# Nanobody edits against a bacterial polymerase nucleotidyl transferase domain-containing protein

Target, a bacterial polymerase nucleotidyl transferase domain-containing protein (possibly one domain of it): MKPLKKWENMPSCTEDFLRKIKFSISNLVPNSDIILHGSRVRNEAHEHSDWDLVILVDGPVDKTTTLNIKDCLYDLELENNEIISSIVRTKQEWKSPKYLSLPFRIAVENEGIVL

Starting nanobody, numbered sequentially along the chain: QVQLVESGGGLVQAGGSLRLSCAASGLSPGYNKRGWFRQAPGKEREFVAAIGQFGGANYADSVKGRFTISRDNSKNTQYLQMNSLKPEDTAVYYCAAWRFSGDYRNVVNAYWGQGTQVTVSS

The two are predicted to dock like this:
């Protein structure tokens, strides 16, 4: 994974959108990690491709936390005319031996951009 | 007993303004997305505007800069301020409420109002 500042060749309007995501989610869930992955970071995206996020939180992931995150992201989708696909996991769970071997986890680790 | 009740439609001259209201009642938690759609004679229903729980909004290209969606959560009411109206804005306007699911421009399983006629004369 690499930080957002190290993402060379970032598309021109992308930085403002990603900073809005970072700001809004960080205010809602302090100490969260937000990772962009998928076609947008692989330069395989089309105009209407989803923005794929992994959101890692400290506490347990309950329905209230998940709904608040999803509602927050939905407002950003509306405001920016984008589609966001997100997965919410705990940091503990994400670092567990079970997750470390999953192809999805490995792919996000290799390609992900930390917001 | 979900009800969405539109008001504020009518006849107006081109260049004029109207403000539509939609009062909602009986919605389950999670039905916290709001929108306006319209249908002109002989055409499919089309997206006009949508607003999320925290005020983020989007508009169809044909109404950007002229229409403003807003909501008052304390009254469970949404509004559409329509300025600089054109004859092509003539349609039945529907308010809608839906839960978080998919593309906001093509909502599925929404609750709908009965519609209010807006007619813009030359």
């Amino acid at each position: 994974m690499k930080p957002l500042k190290k993402w060379e060749n970032m598309p021109s309007c992308t930085e403002d959108f990603l900073r809005k995501i970072k700001f809004s989610i960080s205010n809602l869930v302090p100490n969260s990690d937000i990772i962009l992955h998928g076609s947008r970071v692989r330069n395989e995206a089309h105009e209407h491709s989803d923005w794929d996020l992994v959101i890692l939180v400290d506490g347990p992931v309950d329905k209230t936390t998940t709904l608040n995150i999803k509602d927050c992201l939905y407002d950003l989708e509306l405001e920016n005319n984008e589609i966001i696909s997100s997965i919410v996991r705990t940091k503990q769970e994400w670092k567990s031996p079970k997750y470390l071997s999953l192809p999805f986890r490995i792919a996000v680790e290799n390609e992900g951009i930390v917001l | 007993q979900v009800q969405l009740v539109e008001s504020g439609g009518g006849l107006v001259q081109a260049g004029g303004s109207l403000r539509l209201s939609c009062a909602a009642s009986g919605l389950s938690p999670g039905y916290n997305k709001r929108g306006w759609f319209r249908q002109a004679p002989g055409k499919e229903r089309e997206f006009v505007a949508a607003i999320g729980q925290f005020g983020g909004a989007n508009y169809a290209d044909s109404v950007k800069g002229r229409f403003t969606i807003s909501r008052d959560n304390s009254k469970n009411t949404q509004y559409l301020q329509m300025n600089s109206l054109k004859p092509e804005d003539t349609a039945v306007y529907y308010c809608a409420a839906w839960r978080f699911s998919g593309d906001y421009r093509n909502v599925v399983n929404a609750y709908w109002g009965q519609g209010t006629q807006v007619t813009v004369s030359s």

All structures and effects on binding were computed by a predictive model rather than measured.

## CDR2 beside target Asp75 and Leu78

Flag on G56K: a large predicted affinity loss against the starting design, which was the first parent (the best design so far). The binder's Gly56 had made a backbone hydrogen bond to target Asp75, whereas the lysine variant could not be placed reliably. A positive charge might seem suited to this acidic stretch, but the loop may have needed glycine's small size or unusual backbone angles.

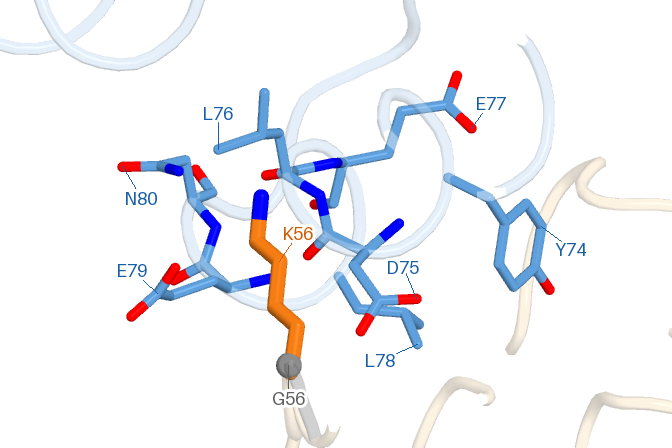
G56K laid onto the parent's pose near target Asp75 and Glu79, with the old side chain gray, the new one orange and target residues blue. Each close-up shows one of several predicted models, with close polar atoms joined by dashes; the text goes by what most predictions agree on, which may be fewer bonds.

Status of A57F: predicted affinity diminished versus the parent. The binder's Ala57 had only grazed target Leu78 and Glu79, and with phenylalanine no dependable binding arrangement emerged. The ring was perhaps too bulky for this edge of the interface.

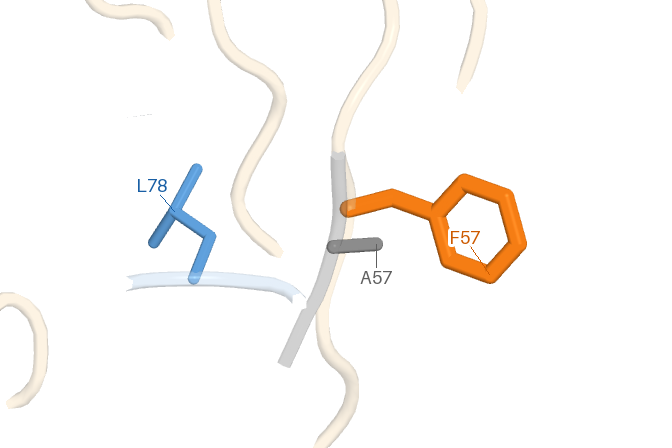
A57F beside target Leu78.

If I51F were engineered into this binder, the target was predicted to find it a far looser partner. The binder's Ile51 had made only marginal contact with target Leu78, and the variant's placement was uncertain. With so little contact to lose, the larger side chain may instead have disturbed the packing that supported CDR2.

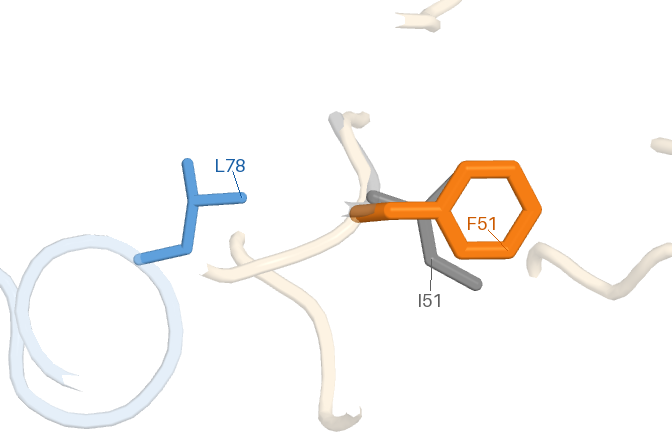
I51F laid onto the parent's pose, with target Leu78.

The G52R variant showed reduced binding to the target in the model. The binder's Gly52 had lain just within reach of target Asp75 and Leu78, and arginine left the complex poorly defined. Although arginine can pair with aspartate, there was probably little room for it here.

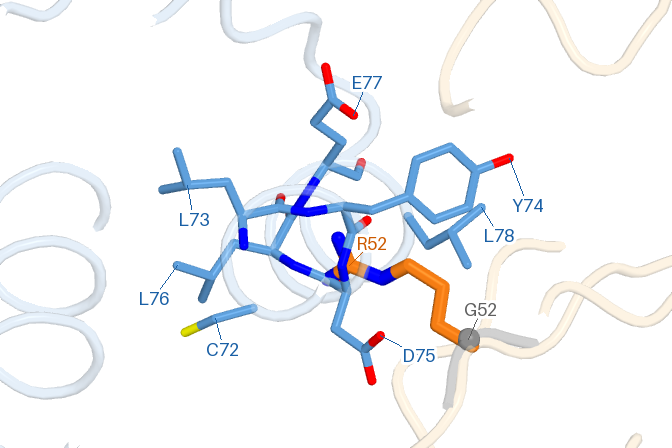
G52R laid onto the parent's pose, along target residues Cys72 to Leu78.

Flag on G56F: a large computed drop in affinity. The parent's backbone hydrogen bond from Gly56 to target Asp75 gave way to a complex too uncertain to interpret. An aromatic side chain had now fared as badly as a charged one, which suggested a constraint of space or loop shape.

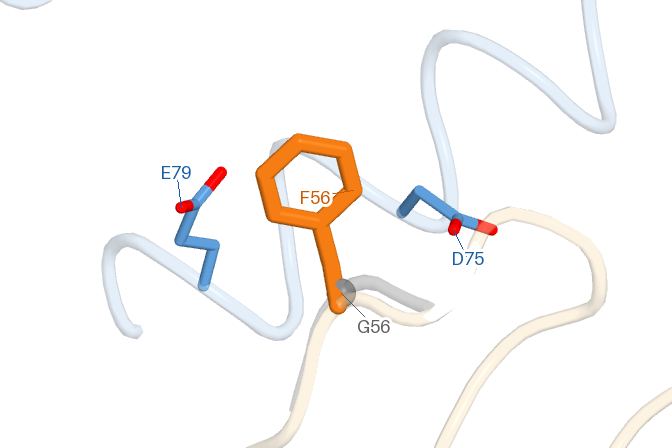
G56F laid onto the parent's pose, with target Asp75 and Glu79.

## CDR1 and CDR3 around target Asp71 and Tyr74

Status of K33L: modelled affinity fell below that of the parent, still the starting design. In CDR1, Lys33 had formed a salt bridge with target Asp71 and rested against target Tyr74. The leucine variant had no trustworthy pose. Leucine offered hydrocarbon surface but lacked lysine's charge and reach, a plausible reason for the loss.

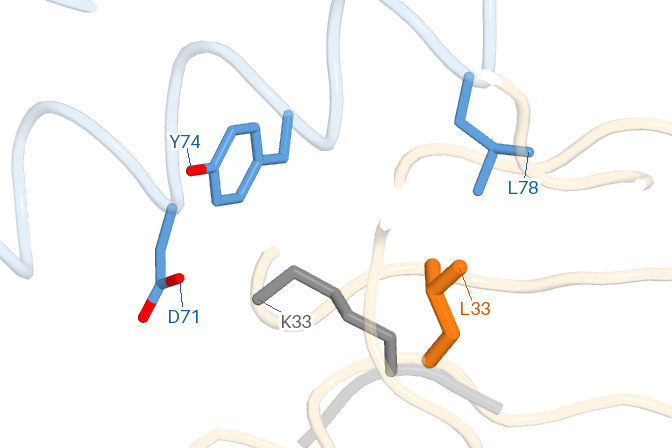
K33L with target Asp71, Tyr74 and Leu78.

With K33R and G102S engineered in together, the target was expected to find the binder a tighter partner, and the pair was carried forward. Arg33 preserved the salt bridge to target Asp71 and the packing against Tyr74, and added a hydrogen bond to the backbone of target Lys70. In CDR3, Gly102 had brushed target Tyr74, while Ser102 made no lasting contact. The binder's Trp98 also lost its hydrogen bond to that tyrosine. Arginine's ability to donate hydrogen bonds in several directions may have helped, but neither edit was tested alone.

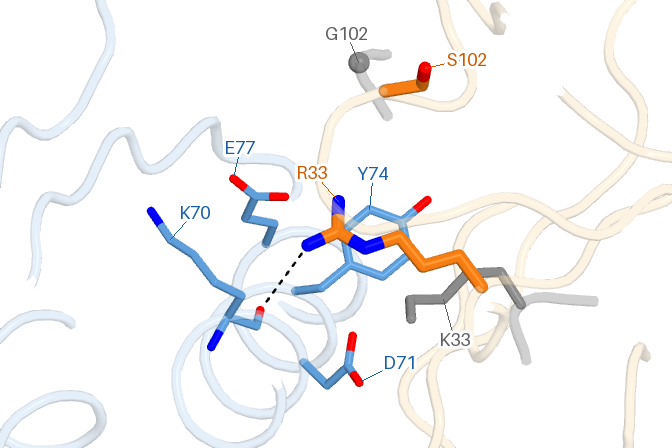
K33R and G102S with target Lys70, Asp71, Tyr74 and Glu77.

The variant carrying F100D and Y104F showed essentially unchanged predicted binding and was not kept. In CDR3, Phe100 had lain against target Leu67 and Lys70, whereas Asp100 found no stable partner. Phe104 packed against target Leu78 as the tyrosine had. Neither the ring at 100 nor the hydroxyl at 104 seemed essential, although the edits could have offset each other.

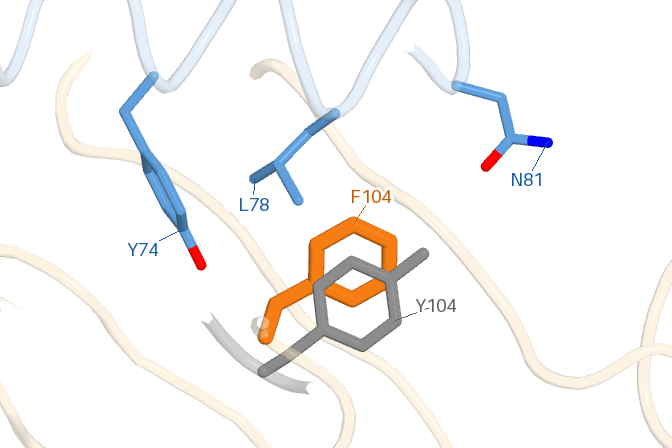
Y104F with target Tyr74, Leu78 and Asn81.

Flag on R33M: a steep loss of predicted affinity. The binder's Arg33 had engaged target Lys70, Asp71 and Tyr74, and the methionine variant could not be positioned with confidence. Methionine is long and flexible but uncharged, so this round and K33L both suggested that hydrophobic contact alone was insufficient here.

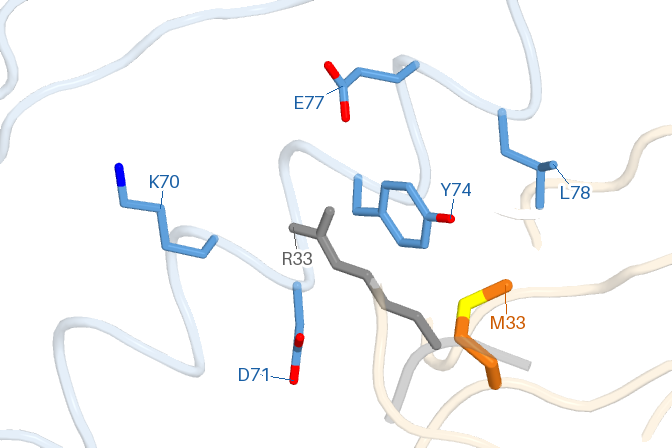
R33M with target Lys70, Asp71 and Tyr74.

## CDR2 and CDR3 along the target helix

Status of A57T: predicted affinity stayed about level, and the parent was retained. The binder's Thr57 skimmed target Leu78 and Glu79 just as alanine had. This peripheral position apparently accepted a small polar side chain more readily than the earlier phenylalanine.

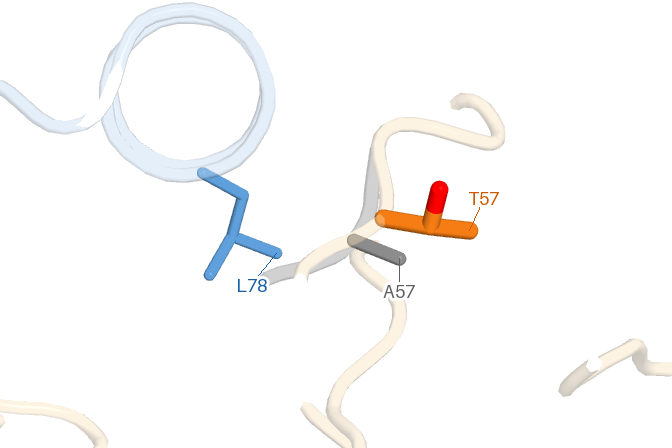
A57T beside target Leu78.

If S101G were built into the binder, the model expected the target to find it a tighter partner, so this variant became the parent. Neither serine nor glycine at this CDR3 position touched the target consistently, but the binder's Asp103 gained a hydrogen bond to target Tyr74. The benefit was presumably indirect, with glycine letting the loop settle differently.

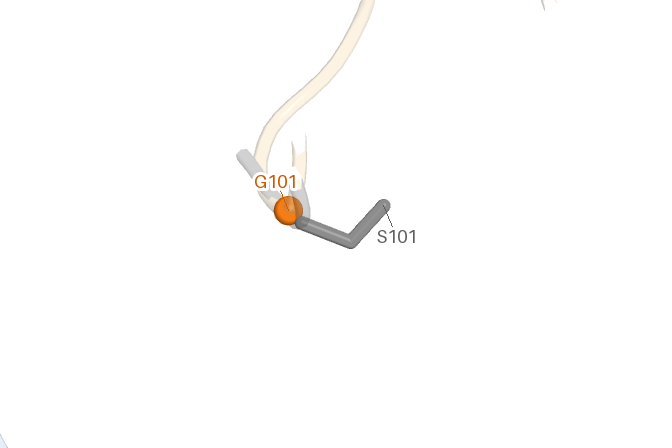
S101G, with no target residue close enough to be drawn.

The Y104H variant showed about the same computed binding and was set aside. The binder's Tyr104 had packed against target Leu78, whereas histidine made only glancing contact with Tyr74 and Leu78. The hydrogen bond from binder Asp103 to target Tyr74 vanished at no evident cost, casting doubt on it as the explanation for the previous round.

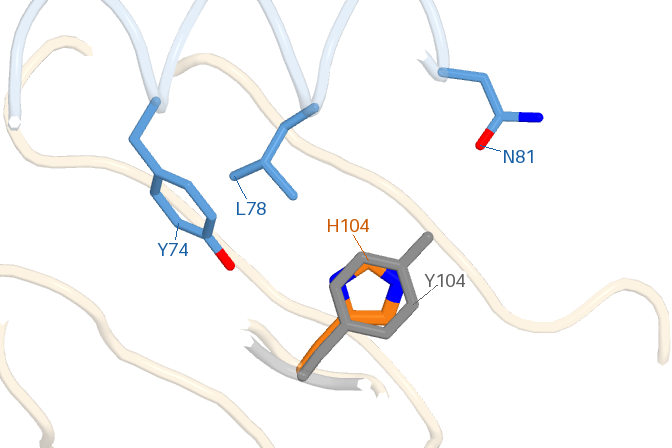
Y104H with target Tyr74, Leu78 and Asn81.

## CDR2 across target Asn68 to Leu78

Flag on A50F with F54L: a large predicted affinity loss. The binder's Ala50 had sat against target Leu78, while Phe54 had covered target Cys72 and Asp75 and hydrogen-bonded to Asp75 through its backbone. The variant gave no reliable complex. Crowding at 50 or removal of the flat ring at 54 could have been responsible, and the round did not separate them.

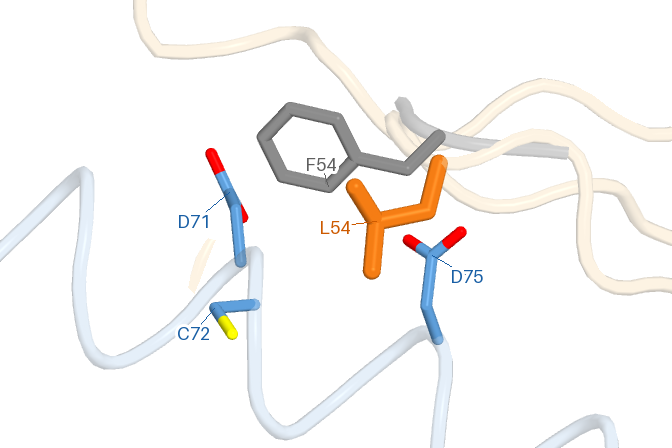
F54L laid onto the parent's pose, with target Asp71, Cys72 and Asp75.

Status of G56S with R105Y: modelled affinity diminished versus the parent. The binder adopted a different pose. Where Gly56 had bonded to target Asp75, Ser56 lay against target Leu67, Asn68 and Asp71 and hydrogen-bonded to Asp71. In CDR3, Arg105 had leaned on target Ile83, but Tyr105 held no steady contact. The result fitted a preference for glycine at 56, though the edit at 105 may have contributed.

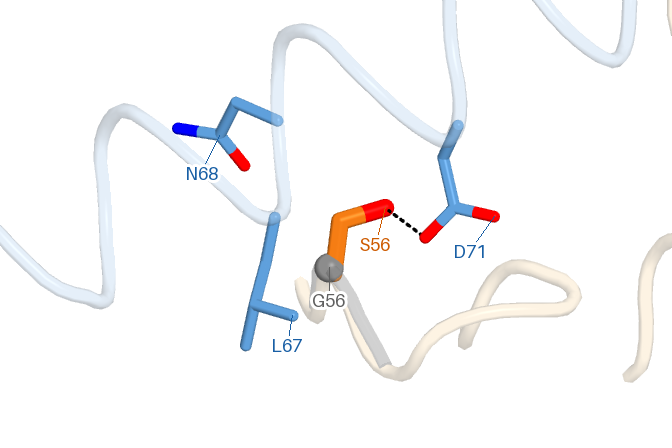
G56S with target Leu67, Asn68 and Asp71, the parent laid onto the new pose.

With Q53R engineered in, the target was predicted to find the binder a tighter partner, and the edit joined the parent. Arg53 kept glutamine's backbone hydrogen bond to target Asp75, while adding a hydrogen bond to target Asn68 and both packing and a salt bridge with Asp71. The binder's Asn32 also came to rest against Asp71, but Arg33 lost its salt bridge there and its bond to the target's Lys70 backbone. A long, positive side chain at 53 thus appeared to take over the charge pairing while leaving the CDR2 backbone engaged.

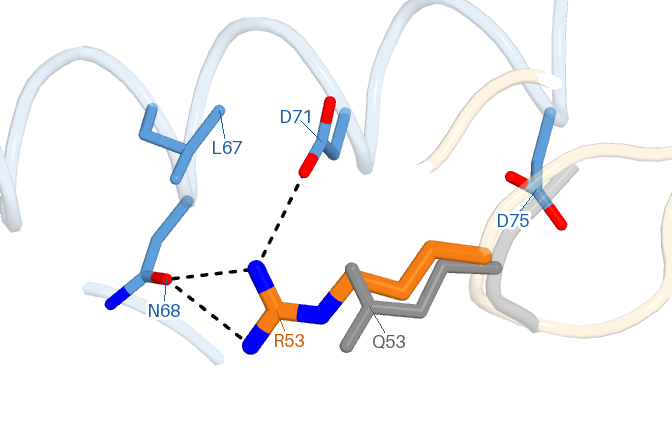
Q53R with target Leu67, Asn68, Asp71 and Asp75.

The variant combining R53S and A57P showed greatly reduced predicted binding. Ser53 retained the backbone bond to target Asp75 and packing against Asp71, but not the salt bridge or the bond to Asn68. Pro57 grazed only target Leu78, where alanine had also reached Glu79. The pose shifted, and binder Asn32 and Phe54 lost their packing on target Asp71, with Phe54 also leaving Cys72. The missing charge, proline's rigid backbone or both may have been the cause.

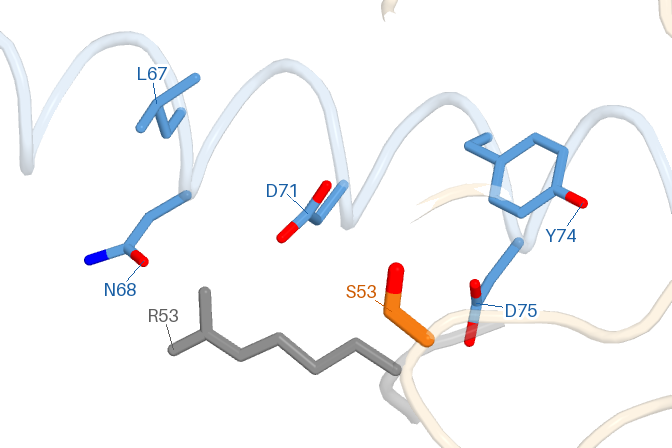
R53S with target Asn68, Asp71 and Asp75.

Flag on G56K, this time in the parent carrying Arg53: again a large computed affinity loss. Gly56 had still been making its backbone bond to target Asp75, and lysine once more left the binder without a credible placement. The edits accumulated elsewhere had evidently not relaxed this position.

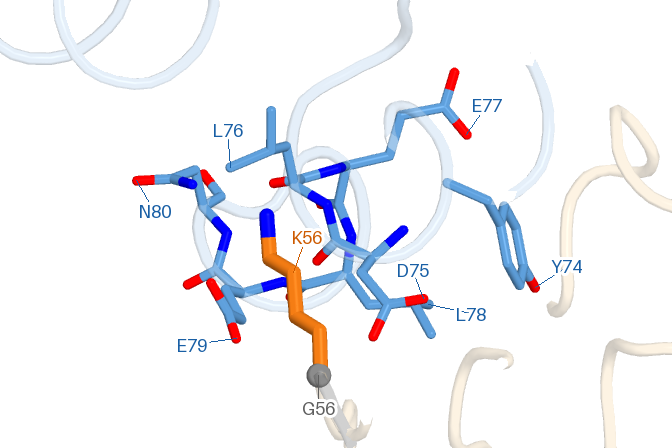
G56K laid onto the parent's pose, along target residues Tyr74 to Asn80.

## CDR3 beside target Tyr74 and Leu78

Status of Y104P: predicted affinity was roughly retained, and the parent stood. Proline only lightly touched target Tyr74 and Leu78, in place of tyrosine's packing against Leu78. The binder's Phe100 came away from target Leu67 and Lys70, while its Asp103 no longer sat near the like charge of target Glu77. Relief of that repulsion may have balanced the lost packing.

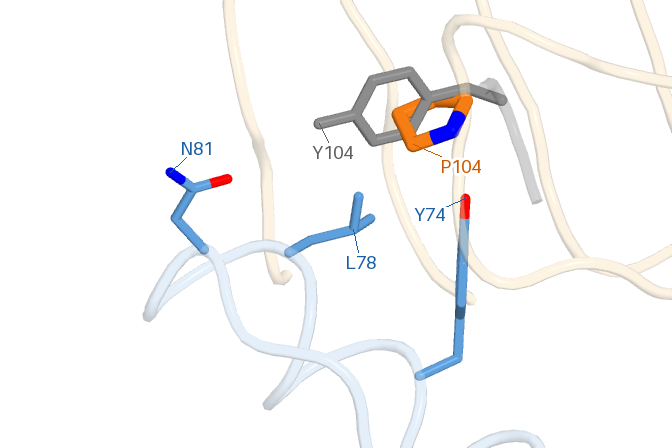
Y104P with target Tyr74, Leu78 and Asn81.

If Y104D were introduced, the target was expected to find the binder a much looser partner. Asp104 gave up the packing against target Leu78 and scarcely reached Tyr74. The pose moved, costing binder Asn32 its hydrogen bond and packing with target Asp71, and binder Ala50 its packing with Leu78. Because histidine and proline had been tolerated, lost packing at 104 seemed a weaker explanation than a negative charge near hydrophobic Leu78 on an acidic helix.

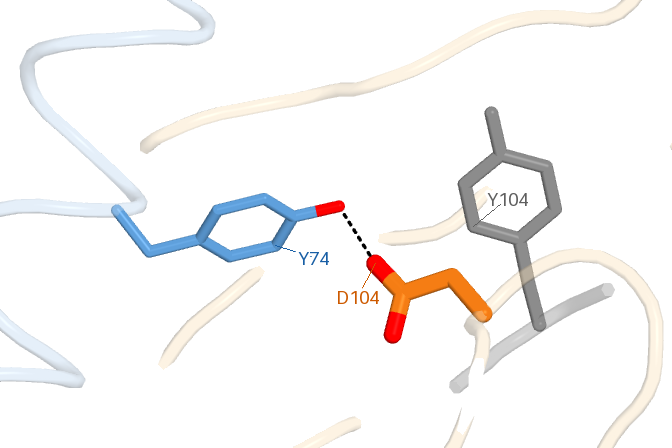
Y104D with target Tyr74, the parent laid onto the new pose.

## The whole interface

The best design came from the Q53R round and carried K33R, Q53R, S101G and G102S. Its interface was modelled with confidence, and its predicted binding was far better than that of the start.

Final sequence: QVQLVESGGGLVQAGGSLRLSCAASGLSPGYNRRGWFRQAPGKEREFVAAIGRFGGANYADSVKGRFTISRDNSKNTQYLQMNSLKPEDTAVYYCAAWRFGSDYRNVVNAYWGQGTQVTVSS

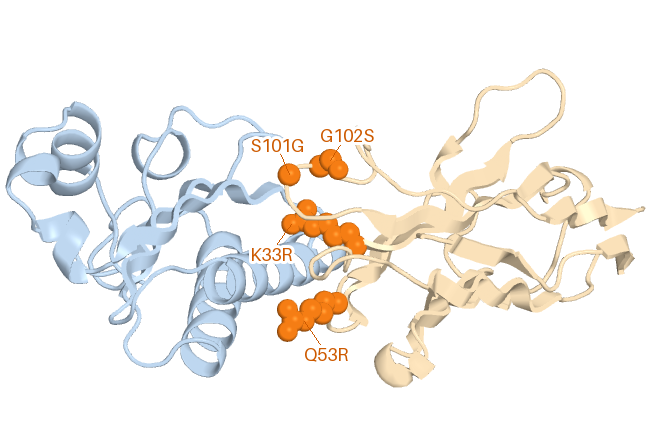
The whole final complex, with the target pale blue, the binder pale orange and the side chains that differ from the start as orange spheres.

## What the predictions favored

The predictions favored a binder whose CDR2 backbone, from 53 through 56, hydrogen-bonded to target Asp75, with glycine kept at 52 and 56. They preferred arginine at 53, reaching target Asn68 and Asp71, and a long, positive side chain at 33 against target Tyr74. Glycine at 101 helped without any steady contact of its own.

The best design also placed Asn32 on target Asp71, the Phe54 ring over target Asp71, Cys72 and Asp75, and Ala50, Asn58 and Tyr104 around target Leu78. Of these binder positions only 104 was edited alone, and it accepted quite different neutral residues. Binder Phe100 and Arg105 added packing at either end of the site, though that of Phe100 appeared dispensable.

The predictions disfavored extra bulk at binder positions 51, 52 and 56, a large ring at 57, uncharged hydrophobic replacements at 33 and a negative charge at 104. Positive charge suited this acidic target at 33 and 53, but not in place of the CDR2 glycines that were tested.